Interviewer: This site on enoyl-CoA hydratase offers a strand edge with backbone groups to pair, nonpolar side chains to cover, and charges nearby. How does a minibinder shield the greasy parts from water without stranding the polar ones?

The target sequence is: MKRNTEHFMSLWRSLLPVICKVQGYAIAGGTDIAFCADLLMIAEDAKLGYPPARVWGCPPGAMWVYRLGAERAKRLLLTGDLIDGKKAEEWGLGTSFPESILDQEVEKLASRMASIPRNQLVMQKMMVNQSLENMGLASSQTLAAFFDGIARHTPEGVNFKNRAEEIGWKEAVRERDQGIFDWTGNRPVP

The starting binder, 89 residues long, is: DYEEYMLEKAQEAAEKYAEENNMVLEVMIIENGVYVFLLVNNEKKKLTVAVIRGGELDDEELKKKWRKIAKEYKKKVGLKKVKLKFIEV

Predicted complex (target, then binder):
């Protein structure tokens, strides 16, 4: 949905440096928030990914490509699979730490940035973000919002909605995220 | 959708607090439904650590953690005064 993208982009457009601490699971909306933040500080055993790519979701693809490159973005988006925090660091998403020291490392980073004059933080963030905007971020986000809407109206998208109305959204989401939602017989024709 | 709503509310609360107290937002930290803002008044050399979340702020472990962290911010940024503020949204 375009509205969800616009809300998360408030972090991107913020004049503040944004640190996102990731522990446990960062999936779906959690990855949307994380990828719009400036710096990711990740627990080594955290799990990150986008299971809605299996059905009923199309995230803003540009942020995935900017952070991961095309190959790794496709590895996650074409499977809905998760990676852990160590792999996330290896792939350049952020810096990972054992969960026991993660808070300390976040504090160190935040303190370092807070000691820098605000105008410098604003200008440096704006320069980096402008470079990414010049690579087509806005048009990519428009396409992603359109596809996210379309995904809800495919046969499998409608079936997922009907399942959620039958057993509740929380349980339907669990089935999708565990890979057990039955969409057979509702596949779109290529 | 809940995360989107909560992010918007947390940002509004932090901005309101900053305006009311003549402070500047410097850094945002996001962690699992908790939104933390570092606010600075350079003229008075004051830092406020605003910890914002939805629901009741009865989580003593959260408060204990942020009290400890706020003391470290004071030491590291060299400001005269650090205040810790918890906000429910």
């Amino acid at each position: 949905m375009k509205r969800n993208t616009e809300h998360f982009m408030s972090l991107w457009r913020s004049l503040l440096p944004v640190i996102c601490k990731v522990q446990g699971y960062a999936i779906a909306g959690g990855t949307d928030i994380a990828f719009c933040a400036d710096l990711l500080m990740i627990a080594e055993d955290a799990k990150l990914g986008y299971p809605p790519a299996r059905v009923w979701g199309c995230p803003p693809g540009a942020m995935w490509v900017y952070r991961l490159g095309a190959e790794r973005a496709k590895r996650l988006l074409l499977t809905g699979d998760l990676i852990d925090g160590k792999k996330a660091e290896e792939w350049g998403l952020g810096t990972s730490f054992p969960e026991s020291i993660l808070d300390q490392e976040v504090e160190k980073l935040a303190s370092r940035m807070a000691s820098i004059p605000r105008n410098q933080l604003v200008m440096q963030k704006m320069m980096v973000n402008q470079s990414l905007e010049n690579m087509g971020l806005a048009s990519s986000q428009t396409l992603a919002a359109f596809f996210d809407g379309i995904a809800r109206h495919t046969p499998e998208g409608v079936n997922f909605k009907n399942r959620a109305e039958e057993i509740g959204w929380k349980e339907a989401v669990r089935e999708r995220d565990q890979g057990i939602f039955d969409w057979t017989g509702n596949r779109p024709v290529p | 959708d809940y995360e989107e709503y909560m992010l918007e509310k947390a940002q509004e609360a932090a901005e309101k607090y900053a305006e009311e107290n003549n402070m500047v937002l410097e850094v945002m930290i996001i962690e699992n439904g908790v939104y933390v803002f570092l606010l600075v008044n350079n003229e008075k050399k004051k830092l406020t650590v605003a910890v914002i979340r939805g629901g009741e702020l009865d989580d003593e472990e959260l408060k204990k953690k942020w009290r400890k962290i706020a003391k470290e911010y004071k030491k590291k940024v060299g400001l005269k005064k650090v205040k810790l503020k918890f906000i429910e949204v």

Designer: Its first strand pairs with the target's backbone at P17, I19 and K21, while its second strand and two helices meet the surrounding surface. All structures and binding changes here are computed predictions, not measurements. Each step makes substitutions in the binder and is compared with the reference, the best design so far.

Interviewer: What happens with V27I, F37P and E72D together?

Designer: The variant ranks far lower. In the reference, V27 on the first strand rests against target M113 and A114, F37 on the second covers target L16, and E72 on the second helix meets target E107. The variant cannot be placed reliably, so its contacts are unknown. Proline lacks a backbone NH and may disrupt the strand, but the three effects are not separated.

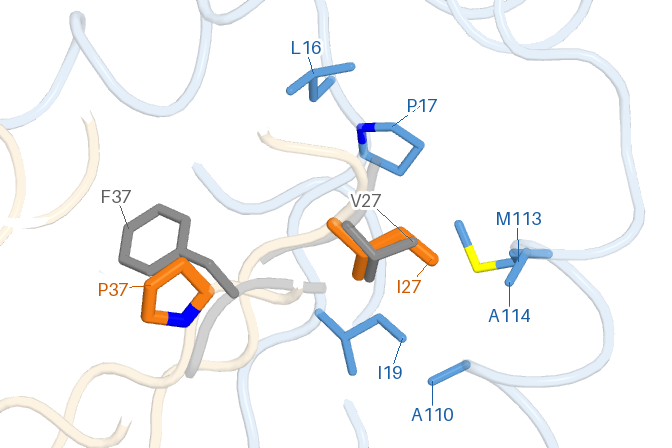
Binder V27I and F37P near target L16, M113 and A114, with old side chains gray, new ones orange and target residues blue. Here and below, any dashes link polar atoms that lie close in one sampled model; a bond that most other predictions lack is treated as absent in the text.

Interviewer: And E3F, L7V and E26D?

Designer: They come out behind in the prediction. On the first helix, E3 touches target I33 and L7 touches target L11, while E26 on the first strand only grazes the target. No dependable arrangement emerges afterward. Valine is shorter than leucine and less suited to helices, which could contribute.

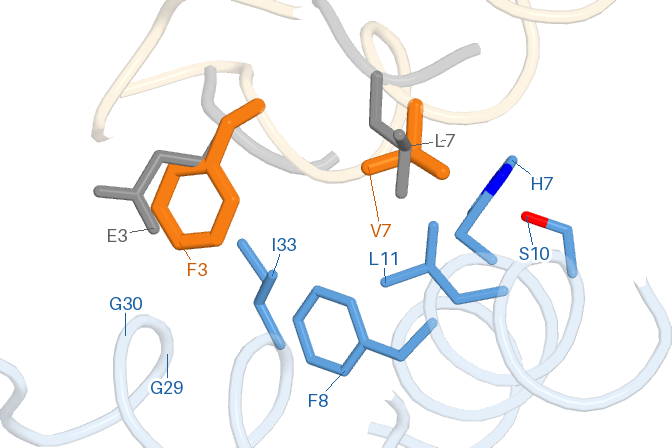
Binder E3F and L7V near target F8, L11 and I33.

Interviewer: How about E26V, M28F and I30V, all on the first strand?

Designer: That design is predicted to bind far worse. M28 and I30 supply the backbone pairing, and both side chains lie against target L11 and V18. A rigid ring at one and a shorter branch at the other might spoil that fit, though the new complex is too uncertain to tell, and E26V may matter too.

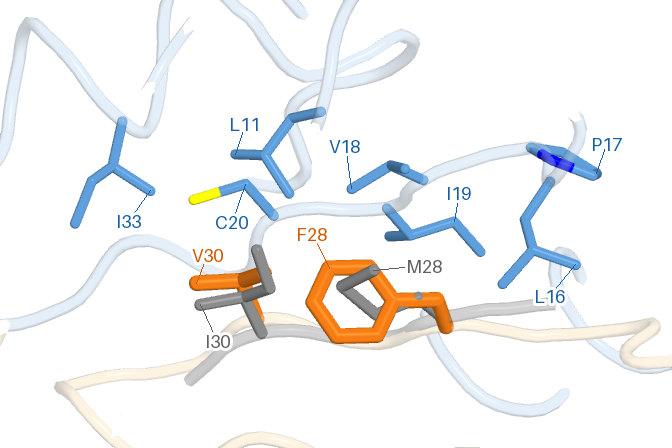
Binder M28F and I30V, laid onto the reference pose, near target L11, V18 and I33.

Interviewer: What if I30V comes with L7F and F37V?

Designer: It falls far behind in the prediction, with no trustworthy placement. The original residues together cover target L11, L16, V18 and I33. All the replacements are still nonpolar, which suggests that this patch is sensitive to shape as well as greasiness.

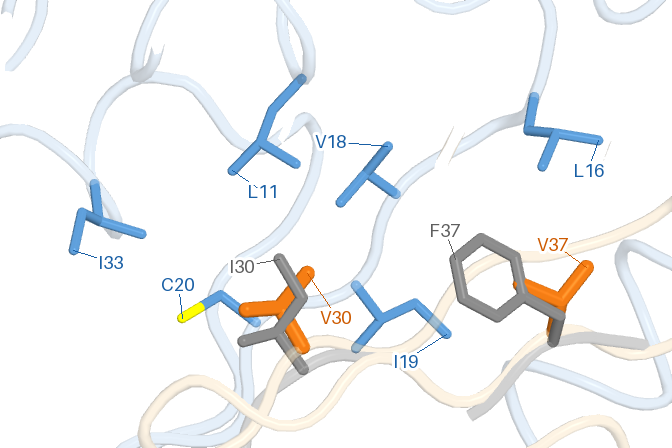
Binder I30V and F37V near target L11, L16, V18 and I33.

Interviewer: What does K65Y do alone, on the second helix?

Designer: It makes the design much less likely to bind, by the model. K65 forms a salt bridge with target D103, despite lying near the positive target K21. Tyrosine's position is unresolved, but a neutral ring cannot keep that charge pair, a plausible reason for the loss.

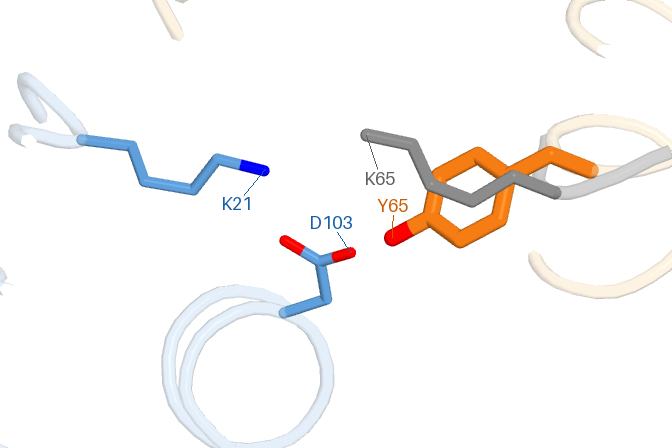
Binder K65Y beside target K21 and D103.

Interviewer: And F37V by itself?

Designer: It ranks lower, so this substitution is unfavorable even without its earlier companions. The variant has no clear binding geometry. My inference is that valine is too short to cover target L16 as phenylalanine does.

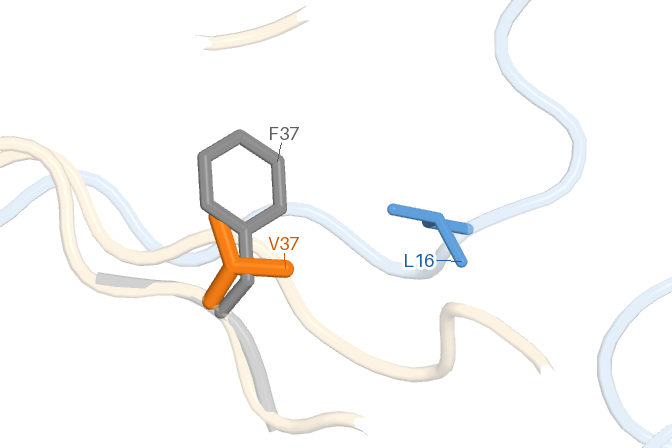
Binder F37V, laid onto the reference pose, beside target L16.

Interviewer: How does V27E fare?

Designer: It is predicted to be deleterious. Valine sits against the nonpolar target M113 and A114. The new contacts are uncertain, but a carboxylate there would probably give up water without gaining a charged partner.

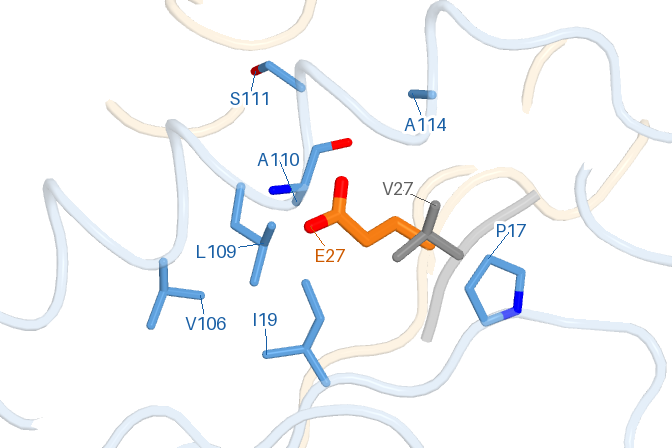
Binder V27E, laid onto the reference pose, near target I19, A110 and A114.

Interviewer: What about reversing a charge with E31K?

Designer: The design ranks much lower and has no reliable docking position. E31, on the first strand, makes a salt bridge with target K21 but also lies near the negative target D103. Lysine might suit the aspartate, yet it would repel the target's lysine, and that seems to count for more.

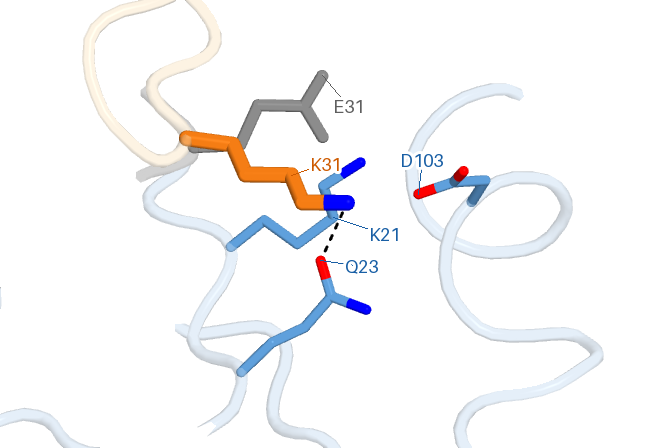
Binder E31K near target K21, Q23 and D103.

Interviewer: Where do E3L and L38W leave things?

Designer: Behind in the prediction. E3 meets target I33, and L38 on the second strand meets target A110. Tryptophan may be too bulky against that target helix, but there is no credible structure to confirm it, and E3L could share the cost.

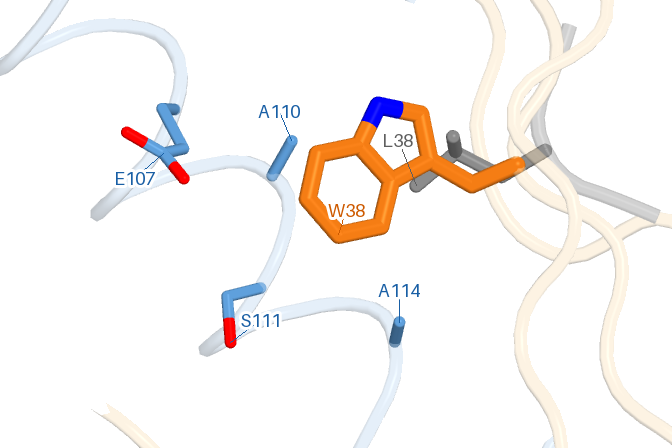
Binder L38W near target E107, A110 and A114.

Interviewer: And F37I?

Designer: It is predicted to bind worse, again without a settled pose. Isoleucine, like valine, suits a strand, and both lose to phenylalanine. That points to the ring's reach or flat face against target L16.

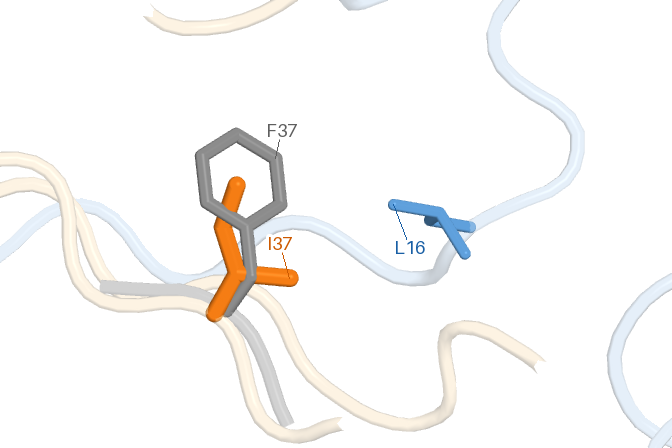
Binder F37I, laid onto the reference pose, beside target L16.

Interviewer: What comes of E4S, V40I and Y73R?

Designer: This step comes out ahead in the prediction, and all three enter the reference. E4 lies against target N4, H7 and F8; the smaller serine hydrogen bonds to the first two and still touches the third. On the second strand, V40 has no steady contact, whereas isoleucine just brushes target A114. Y73 leans on target E107, and arginine adds a salt bridge to it and a hydrogen bond to target S111. Any of these could supply the gain.

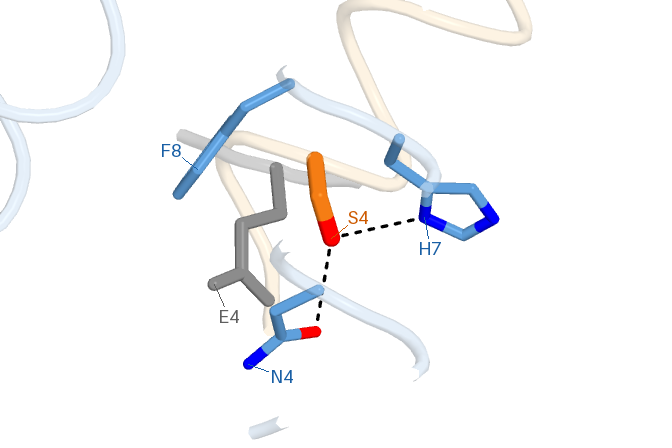
Binder E4S near target N4, H7 and F8.

Interviewer: From there, what about E26M and R73H?

Designer: The pair is predicted to be strongly deleterious. In the reference, E26 rests on target A114, and R73 engages target E107 and S111. Histidine is shorter and mostly neutral, so it probably loses the salt bridge. With no reliable complex, I cannot separate that from methionine's effect.

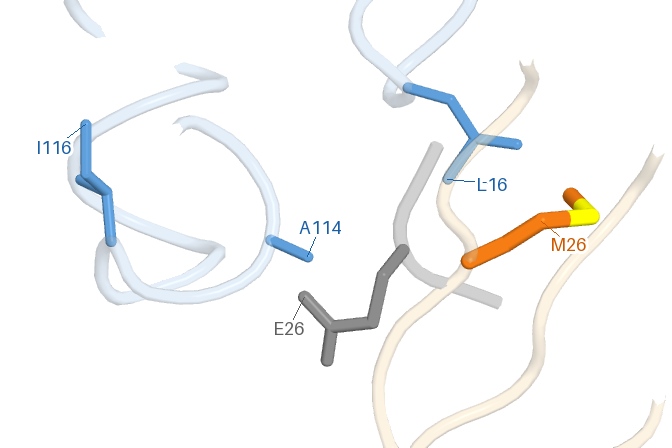
Binder E26M, laid onto the reference pose, near target L16, A114 and I116.

Interviewer: And E26K with R73Y?

Designer: That ranks higher and becomes the reference. Lysine keeps the contact with target A114, reaches target R118, and hydrogen bonds to the target backbone at A114 and I116. Its amine can donate to carbonyls near the end of a helix, which glutamate cannot. The restored tyrosine gives up arginine's salt bridge and hydrogen bond but still meets target E107, as binder E72 now does. Lysine is an appealing explanation, though it is not tested alone.

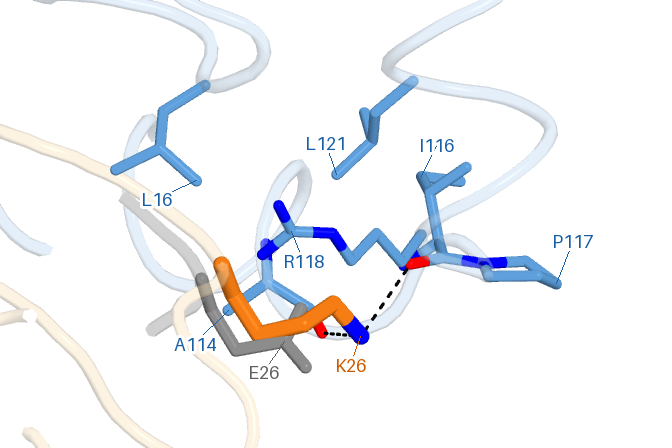
Binder E26K near target A114, I116 and R118.

Interviewer: What does V77L do on the second helix?

Designer: It is predicted to be beneficial and is carried forward. Valine makes no lasting contact, while leucine reaches target S111, A114 and S115. The added coverage apparently outweighs contacts lost elsewhere: binder K26 with target R118, binder I69 with target D103, and binder E72 with target E107.

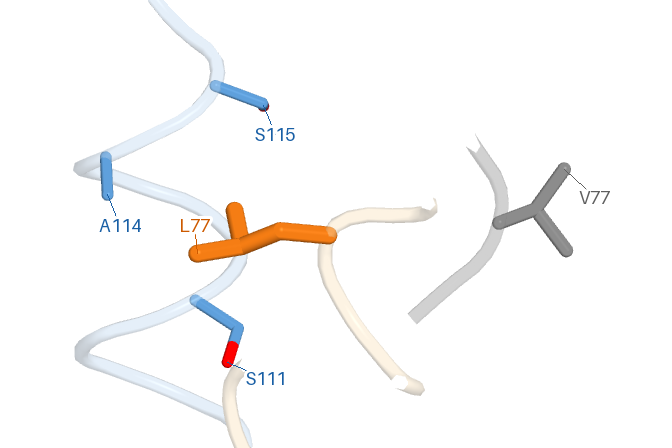
Binder V77L near target S111, A114 and S115, with the old binder laid onto the new pose.

Interviewer: How about E3D and Q11M on the first helix?

Designer: The variant is far less likely to bind, by the model. E3 touches target I33, but the shorter aspartate has no steady partner. Q11 hydrogen bonds to target S10, whereas methionine lies against target I33. The binder sits differently overall, so the original contacts may help set its orientation.

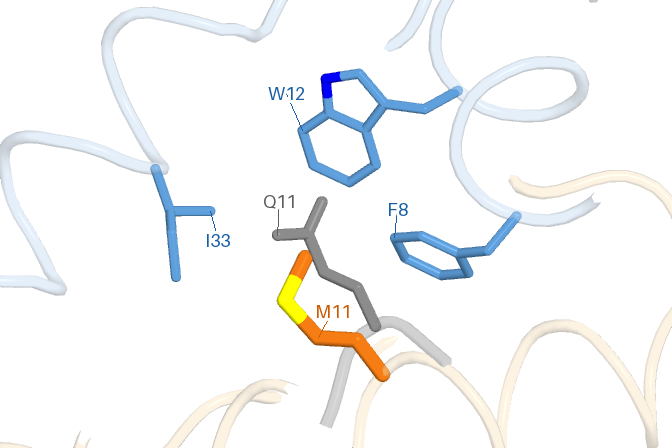
Binder Q11M near target F8, W12 and I33, with the old binder laid onto the new pose.

Interviewer: And M28G?

Designer: It ranks lower. Glycine keeps the backbone hydrogen bonds to target P17 and I19 but loses methionine's packing against target L11 and V18. Binder E3 also loses target I33. The side chain therefore seems to add something beyond strand pairing, and glycine's flexibility may be another cost.

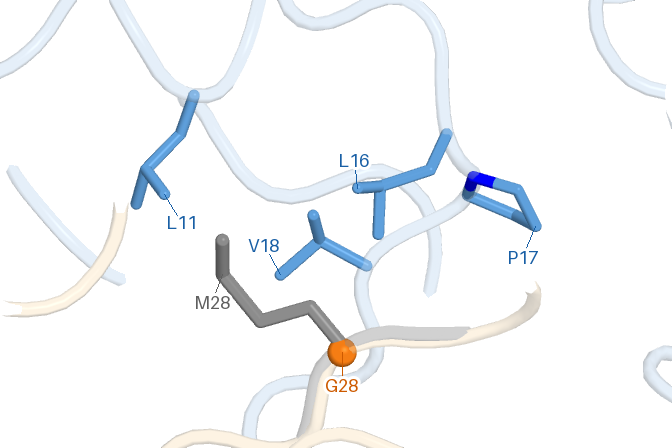
Binder M28G near target L11, P17 and V18.

Interviewer: What happens with K26M, I30M and F37W?

Designer: They are predicted to bind far worse, with no convincing placement. Methionine cannot make K26's hydrogen bonds to the target backbone. The other substitutions reshape side chains that fit against target L11, V18 and I33, and against target L16. Which matters most is unresolved.

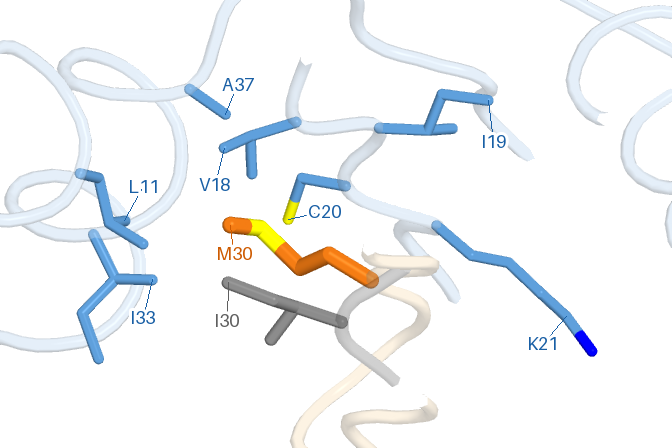
Binder I30M, laid onto the reference pose, near target L11, V18 and I33.

Interviewer: Which design stands highest overall?

Designer: The one carrying E4S, E26K, V40I and V77L, with position 73 back at tyrosine. It ranks far higher than the start, and its interface is predicted with confidence.

Its sequence is: DYESYMLEKAQEAAEKYAEENNMVLKVMIIENGVYVFLLINNEKKKLTVAVIRGGELDDEELKKKWRKIAKEYKKKLGLKKVKLKFIEV

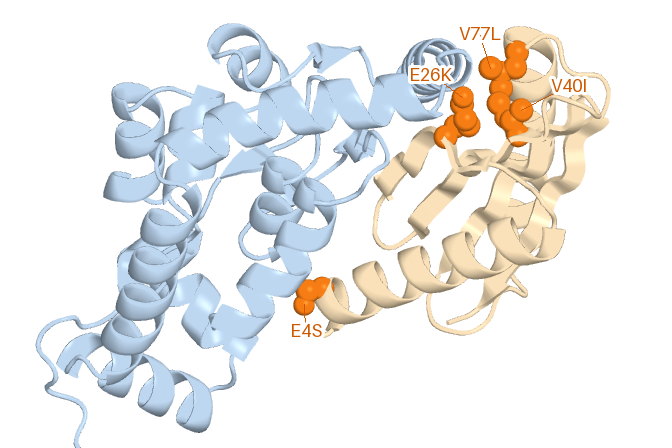
The whole final complex, with the target pale blue, the binder pale orange and side chains that differ from the start as orange spheres.

Interviewer: So what does this target want from a binder?

Designer: The predictions favor a strand paired through binder positions 28 and 30, with methionine and isoleucine there covering target L11 and V18. Around it, they favor nonpolar V27 against target M113 and A114, phenylalanine at 37 over target L16, and leucine at 77 reaching the target helix.

At the polar edges, they favor binder E31 opposite target K21 and binder K65 opposite target D103. Lysine at 26 donating to the target backbone, serine at 4, isoleucine at 40, and keeping binder E3 and Q11 also look useful, though that evidence comes from combined substitutions.

They disfavor a negative charge at 27, stripping the side chain from 28, trading the ring at 37 for a smaller branched residue, and giving up the salt bridge at 31 or 65.